# Designing a minibinder for a MarR family DNA-binding transcriptional regulator from Alphaproteobacteria

Target sequence: MVPEERLIQWMEALEAYARDWDKVFEGHPHYFTQEYWYLFVGVVTSAWEGRSLTINAACQMMKTGSARTREDRLKKAVQDGYLLKVRSESDRRTTYVMPSEMLESKIRGHLERTYLRTAEAFLPHQKNGQA

Starting binder: MDEEEEAEELMEEFEKLSDDVLDNLLSKLEKIVKLMEMAYTSSDGDENDEIILKIFELFNDLIFKFGDPRSVSVVVEILRRRIRRDRERQ

Computed backbone of the complex, before any changes:
Amino acid sequence: MVPEERLIQWMEALEAYARDWDKVFEGHPHYFTQEYWYLFVGVVTSAWEGRSLTINAACQMMKTGSARTREDRLKKAVQDGYLLKVRSESDRRTTYVMPSEMLESKIRGHLERTYLRTAEAFLPHQKNGQA
Amino acid sequence: MDEEEEAEELMEEFEKLSDDVLDNLLSKLEKIVKLMEMAYTSSDGDENDEIILKIFELFNDLIFKFGDPRSVSVVVEILRRRIRRDRERQ
């Protein structure tokens, strides 16, 4: 059974996590969805790993929606300047999806703040757990 | 100002949530706590990555279900009140 104070700490972290994602996108409700979280985090982390994603691979980051719905989500993100379509230098028929500098910066900050909040919620119990 | 009135309306809407829904939400939150404890004690990097991914899936399921961060804040407050109420009954 998880102690009440641990649940409250994690509820506060959960609230902060939700508000942080909303603030990243300036409160635009269109982006407050699980599918945009998967898309943006997936594209950004792939870029950090040096992986190039085709449009189809980027759409596959999203868990739900028809192919058309997923393509529409990606198209909106490109229109709003979060994602970039970049043609391959070696194969001009291939188009990759890359994060804009703006999106990369926003997602980096979101993940870093989430990590810190999670660590703070956990650390007091680690002191006691060494006993 | 308008946020305070909106919060009160959301509170009334979400106070009608059934005990089964609230119990499910609390169960997911408890699972997040237990998974984080496992991740902090795991020495296997691949296992740790899987646990962290599961935690994010549960976070996202709890947060994006309501489609709005103000709704998340209201639901969290309802859960706090429920935990306190259940504790006082014991």

All structures and binding effects described here are computed predictions, not experimental measurements.

## K34L and G67M

Problem: Do the binder substitutions K34L and G67M preserve, improve or reduce binding?

Solution: They reduce predicted binding. K34, in helix 2, rests against target V2, while loop residue G67 grazes target F32. The candidate cannot be placed reliably on the target, so contacts cannot explain the loss. The starting binder remains the working design.

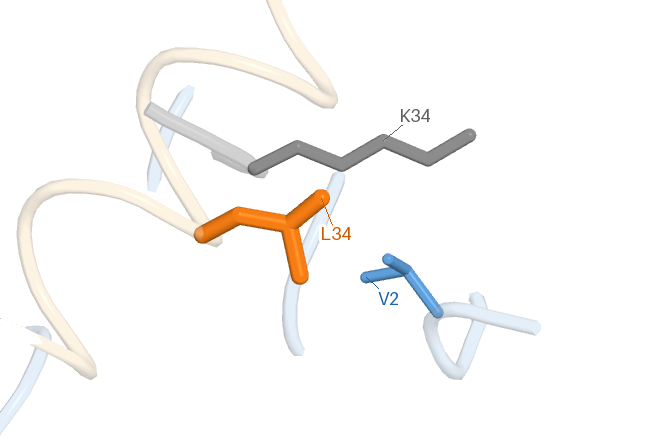
K34L beside target V2, with the old side chain in gray, the new in orange and target residues in blue. Dashes in these pictures mark polar contacts in a single prediction; the text follows the consensus of the predictions, so the two can differ.

## V33A and V76F

Problem: With V33A and V76F in the binder, would the complex be more or less stable?

Solution: Far more stable, the prediction says. A33 keeps target V2 but gives up W10. In helix 4, F76 retains target M11 and E15 and also reaches L14. Its ring may fill that hydrophobic patch better than valine, although neither substitution is tested alone. Both enter the working design.

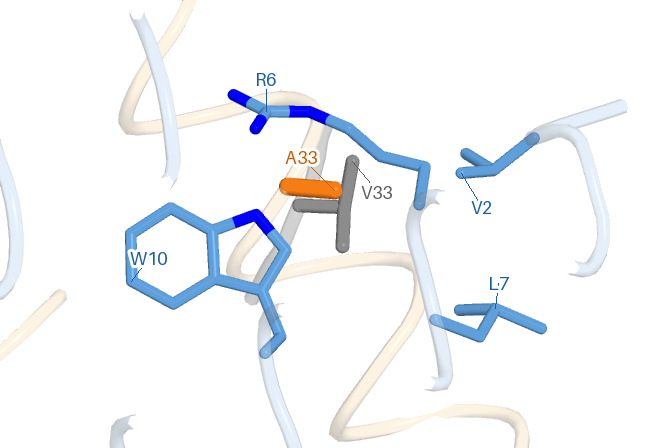
V33A with target V2, R6, L7 and W10.

## N60D and F64V

Problem: Would N60D and F64V likely compromise the binder's hold?

Solution: Yes, the modelled hold is much weaker. In helix 3, N60 hydrogen-bonds to target Y17, and F64 nestles among target W21, F32, T33, Q34 and W37. No dependable pose emerges for the candidate. Adding charge and removing a ring plausibly suit this aromatic patch poorly, and neither change is kept.

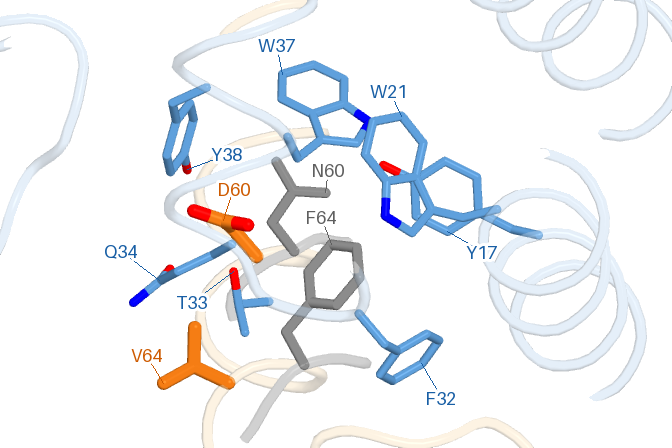
F64V and N60D, overlaid on the earlier pose, near target Y17, W21, F32 and W37.

## D68S

Problem: Does D68S belong under stronger binder, weaker binder or no change?

Solution: Stronger binder, as computed. Both aspartate and serine only brush target F32 from this loop, so contacts do not explain the gain. Removing a negative charge may help the loop settle. S68 joins the working design.

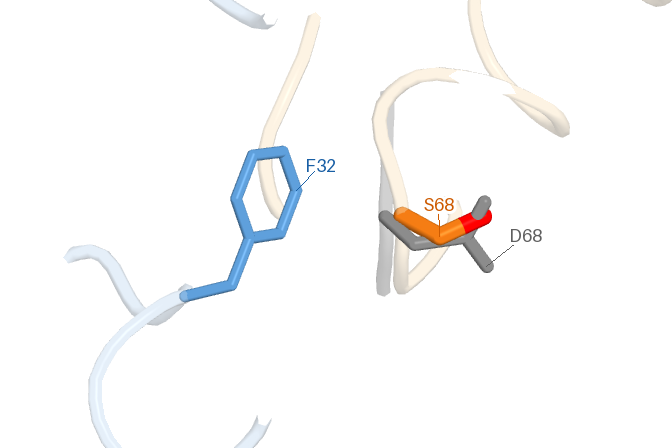
D68S beside target F32.

## M36L and R87E

Problem: True or false: the M36L and R87E candidate binds less tightly than the working design.

Solution: True, by a large predicted margin. L36 keeps target F122 but trades W10 for T118. R87 forms a salt bridge with target E4, whereas E87 puts like charges together. Repulsion is a likely contributor, though the leucine may also matter. Both are dropped.

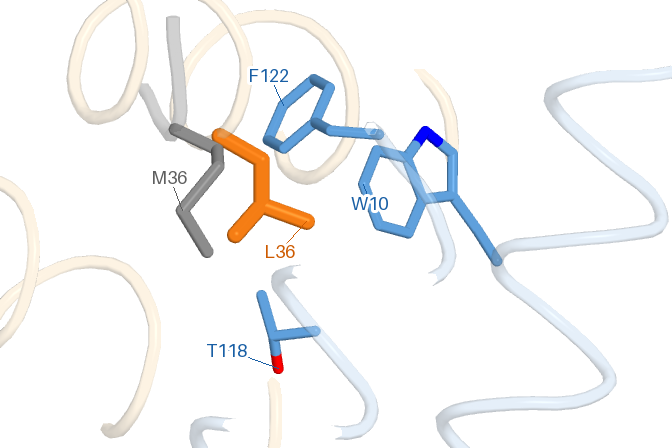
M36L with target W10, T118 and F122.

## F76M and I83N

Problem: The claim is that F76M with I83N makes a better binder. Agree or disagree?

Solution: Disagree; it is expected to bind far worse. M76 keeps target M11 and E15 but loses L14, which the ring reaches. N83, like isoleucine, lies against target E4. Lost hydrophobic packing may be the cost, and the working design stands.

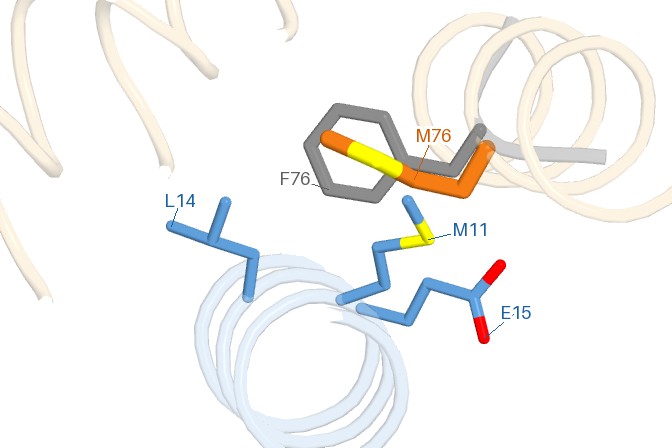
F76M with target M11, L14 and E15.

## G67A and F76Y

Problem: Is binding preserved, improved or reduced following G67A and F76Y?

Solution: Predicted binding falls sharply. The contacts do not show why, since A67 still skims target F32 and Y76 still meets target M11, L14 and E15. The hydroxyl may be awkward to bury, or the loop may need glycine's flexibility. Neither is adopted.

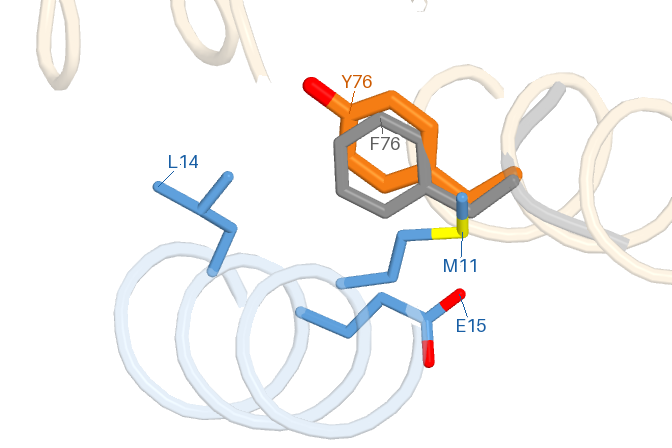
F76Y against target M11, L14 and E15.

## A33L

Problem: Would A33L make the complex more or less stable?

Solution: Less stable in the model. Alanine touches only target V2, while leucine adds R6 and W10. Extra contact brings no benefit here, perhaps because a bulky side chain crowds the helices. A33 stays.

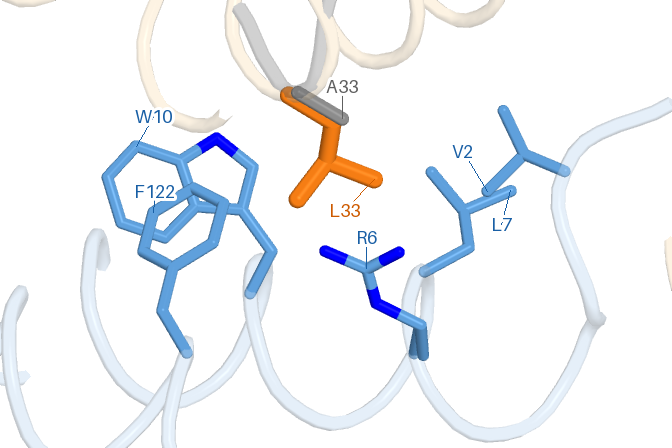
A33L with target V2, R6, L7, W10 and F122.

## N60M and G67I

Problem: Are N60M and G67I likely to loosen the binder's grip?

Solution: Yes, severely, according to the prediction. Methionine lacks the amide with which N60 hydrogen-bonds to target Y17, and isoleucine could strain the loop beside target F32. The candidate's placement is uncertain, so both explanations are tentative. It is set aside.

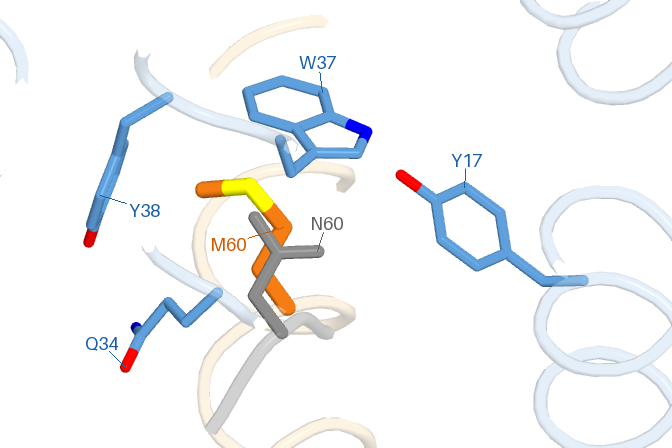
N60M near target Y17, Q34, W37 and Y38.

## Y40W and L62Y

Problem: Sort Y40W with L62Y: stronger binder, weaker binder or no change?

Solution: A much weaker predicted binder. Y40 leans on target L123, and W40 extends to target Y115 and A119 as well. Meanwhile, L62's light touch on target L14 gives way to a tyrosine with no steady contact. Either larger residue might fit poorly, and both are discarded.

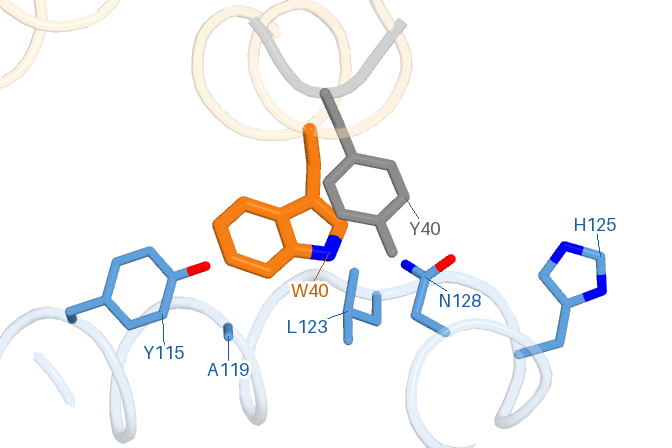
Y40W with target Y115, A119 and L123.

## P69A

Problem: True or false: P69A weakens binding relative to the working design.

Solution: False; computed binding is roughly equal. A69 keeps target A18, R19 and D22, loses target F32 and gains a backbone hydrogen bond to D22. Alanine has the backbone NH that proline lacks, so the new bond may offset lost packing. P69 is retained.

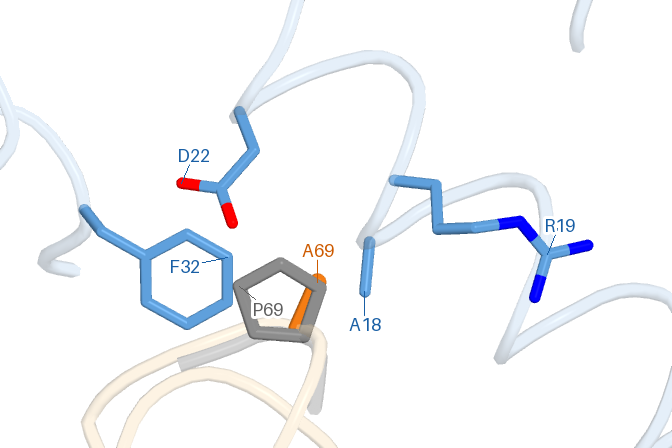
P69A with target A18, R19, D22 and F32.

## K31E and M36Q

Problem: Agree or disagree: K31E with M36Q improves on the working design.

Solution: Agree; it is predicted to bind better. Q36 preserves methionine's packing against target W10 and F122, and its amide adds a hydrogen bond to target R6. Binder position 31 has no lasting target contact before or after. The new bond is a plausible cause, though E31 could help indirectly. Both are carried forward.

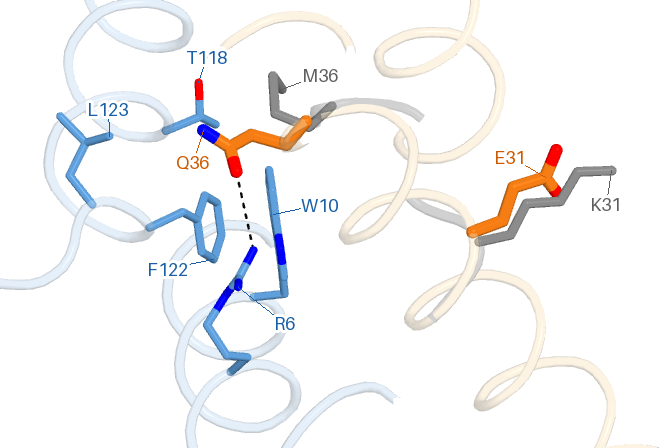
M36Q and K31E, shown with target R6, W10 and F122.

## I32M

Problem: Does I32M preserve, improve or reduce binding?

Solution: It greatly reduces modelled binding. I32 sits against target W10, and methionine reaches both W10 and L14, so the contacts alone do not explain the drop. Branched isoleucine may fit more snugly than a long, flexible chain. I32 stays.

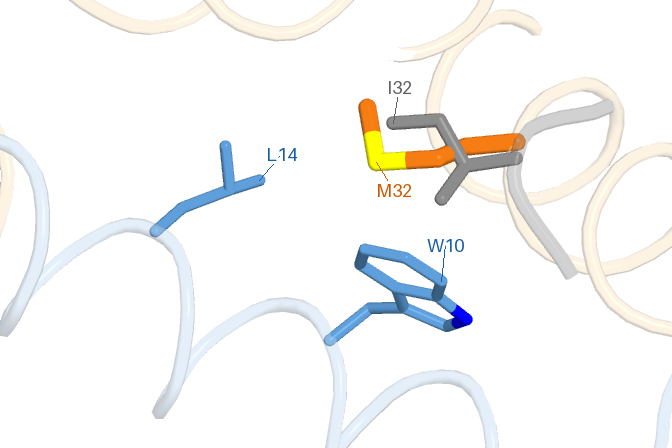
I32M beside target W10 and L14.

## I32M and G67S

Problem: If I32M and G67S go in together, is the complex more or less stable?

Solution: Far less stable, as predicted. M32 again adds target L14 to W10, while S67, like glycine, hardly meets target F32. Since I32M alone does badly, serine's own effect is unclear, but it offers no rescue. The working design is unchanged.

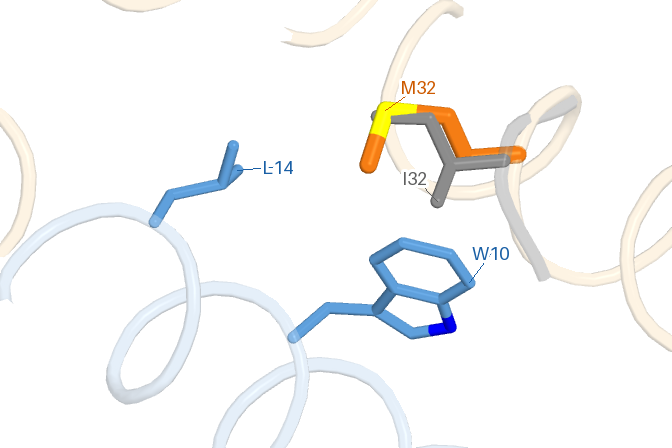
I32M in this candidate, with target W10 and L14.

## Y40K

Problem: Would Y40K likely compromise the hold on the target?

Solution: Unlikely; the computed hold stays about the same. Tyrosine's packing against target L123 becomes glancing contact with target F122, L123 and P124, and binder S73 loses its hydrogen bond to target E15. The ring seems dispensable, but without a gain Y40 remains.

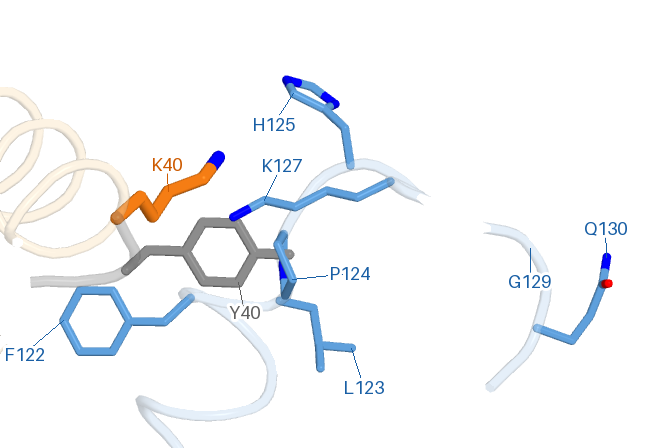
Y40K near target F122, L123 and P124.

## I32M and Y40K

Problem: Which bin fits I32M with Y40K: stronger binder, weaker binder or no change?

Solution: Weaker binder, by prediction. M32 touches target W10, as isoleucine does. K40 keeps target L123 but brings its positive charge near target R6. The single substitutions point to methionine as the likelier burden, and the pair is rejected.

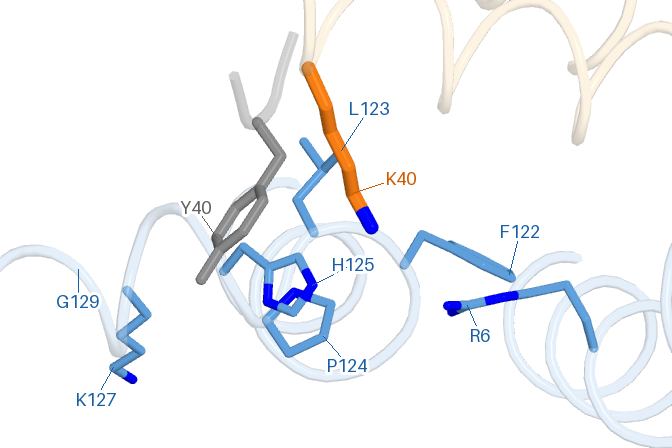
Y40K with target R6, F122 and L123.

## Y40Q and S73L

Problem: True or false: the Y40Q and S73L candidate binds less tightly than the working design.

Solution: True; expected binding is far weaker. Q40 exchanges packing on target L123 for a hydrogen bond to the backbone of target F122. L73 replaces serine's hydrogen bond to target E15 with nonpolar contact, which may suit that carboxylate poorly. The effects cannot be separated, and neither substitution is kept.

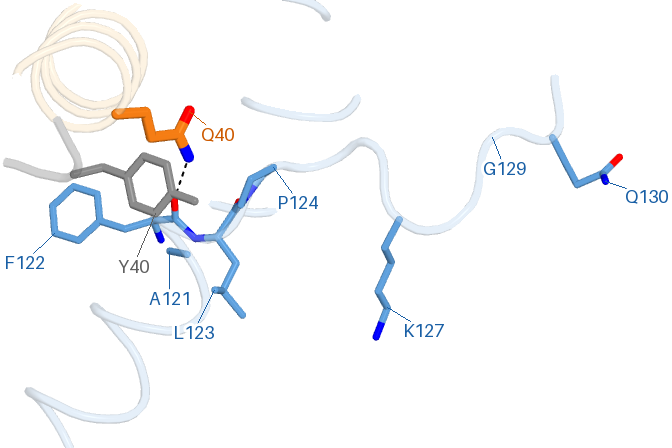
Y40Q near target A121, F122 and L123.

## F64L and V72P

Problem: F64L with V72P is claimed to bind better than the working design. Agree or disagree?

Solution: Disagree; predicted binding is far worse. Leucine removes the ring lying among target W21, F32 and W37. V72 only grazes target E15 and A18, but proline could distort helix 4. With no trustworthy pose, these remain inferences. The candidate is dropped.

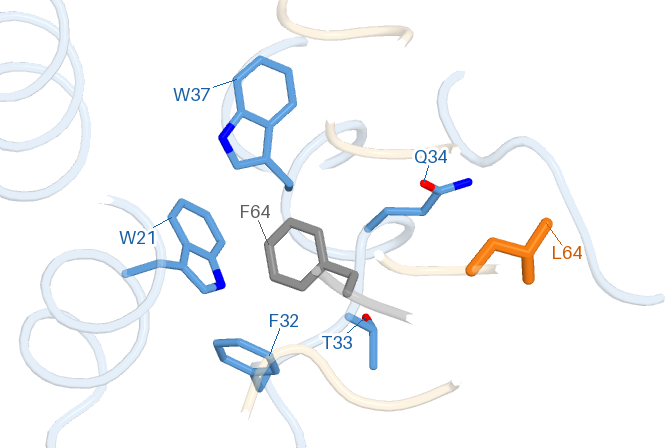
F64L, overlaid on the earlier pose, with target W21, F32, T33, Q34 and W37.

## The final design

The best design carries K31E, V33A, M36Q, D68S and V76F. It is predicted to bind far better than the start, with a confidently modelled interface.

Final sequence: MDEEEEAEELMEEFEKLSDDVLDNLLSKLEEIAKLQEMAYTSSDGDENDEIILKIFELFNDLIFKFGSPRSVSVVFEILRRRIRRDRERQ

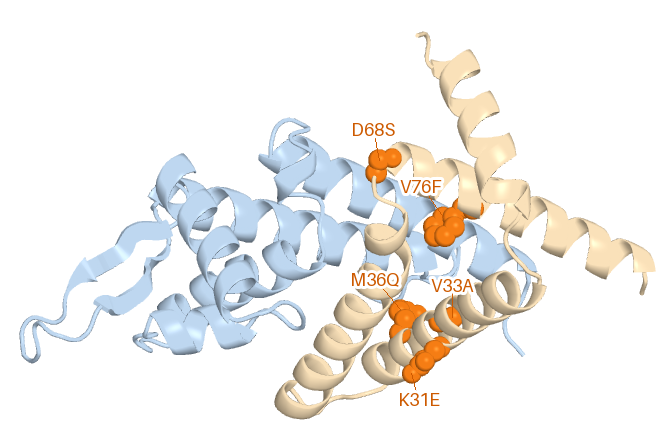
The final complex, with the target pale blue, the binder pale orange and side chains that differ from the start as orange spheres.

## What this target wants

The predictions favor a hydrophobic binder face with well-placed aromatic rings. Binder F76 covers target M11 and L14, binder F64 sits among target W21, F32 and W37, and binder F56, F59 and I63 gather around target Y17. Fit appears to matter more than bulk in helix 2, where isoleucine is preferred to methionine at 32 and alanine to leucine at 33.

Around that face, the favored design supplies polar partners: binder Q36, N60, S73, R80 and R87 engage target R6, Y17, E15, E15 again and E4, respectively. Serine is favored over aspartate at binder position 68, while lysine at 40 and alanine at 69 are tolerated.

The predictions discourage replacing binder F64, F76 or G67, giving up the hydrogen bonds of N60 or S73, and placing an acid opposite target E4. These cautions come from paired substitutions, so each residue's own share remains uncertain.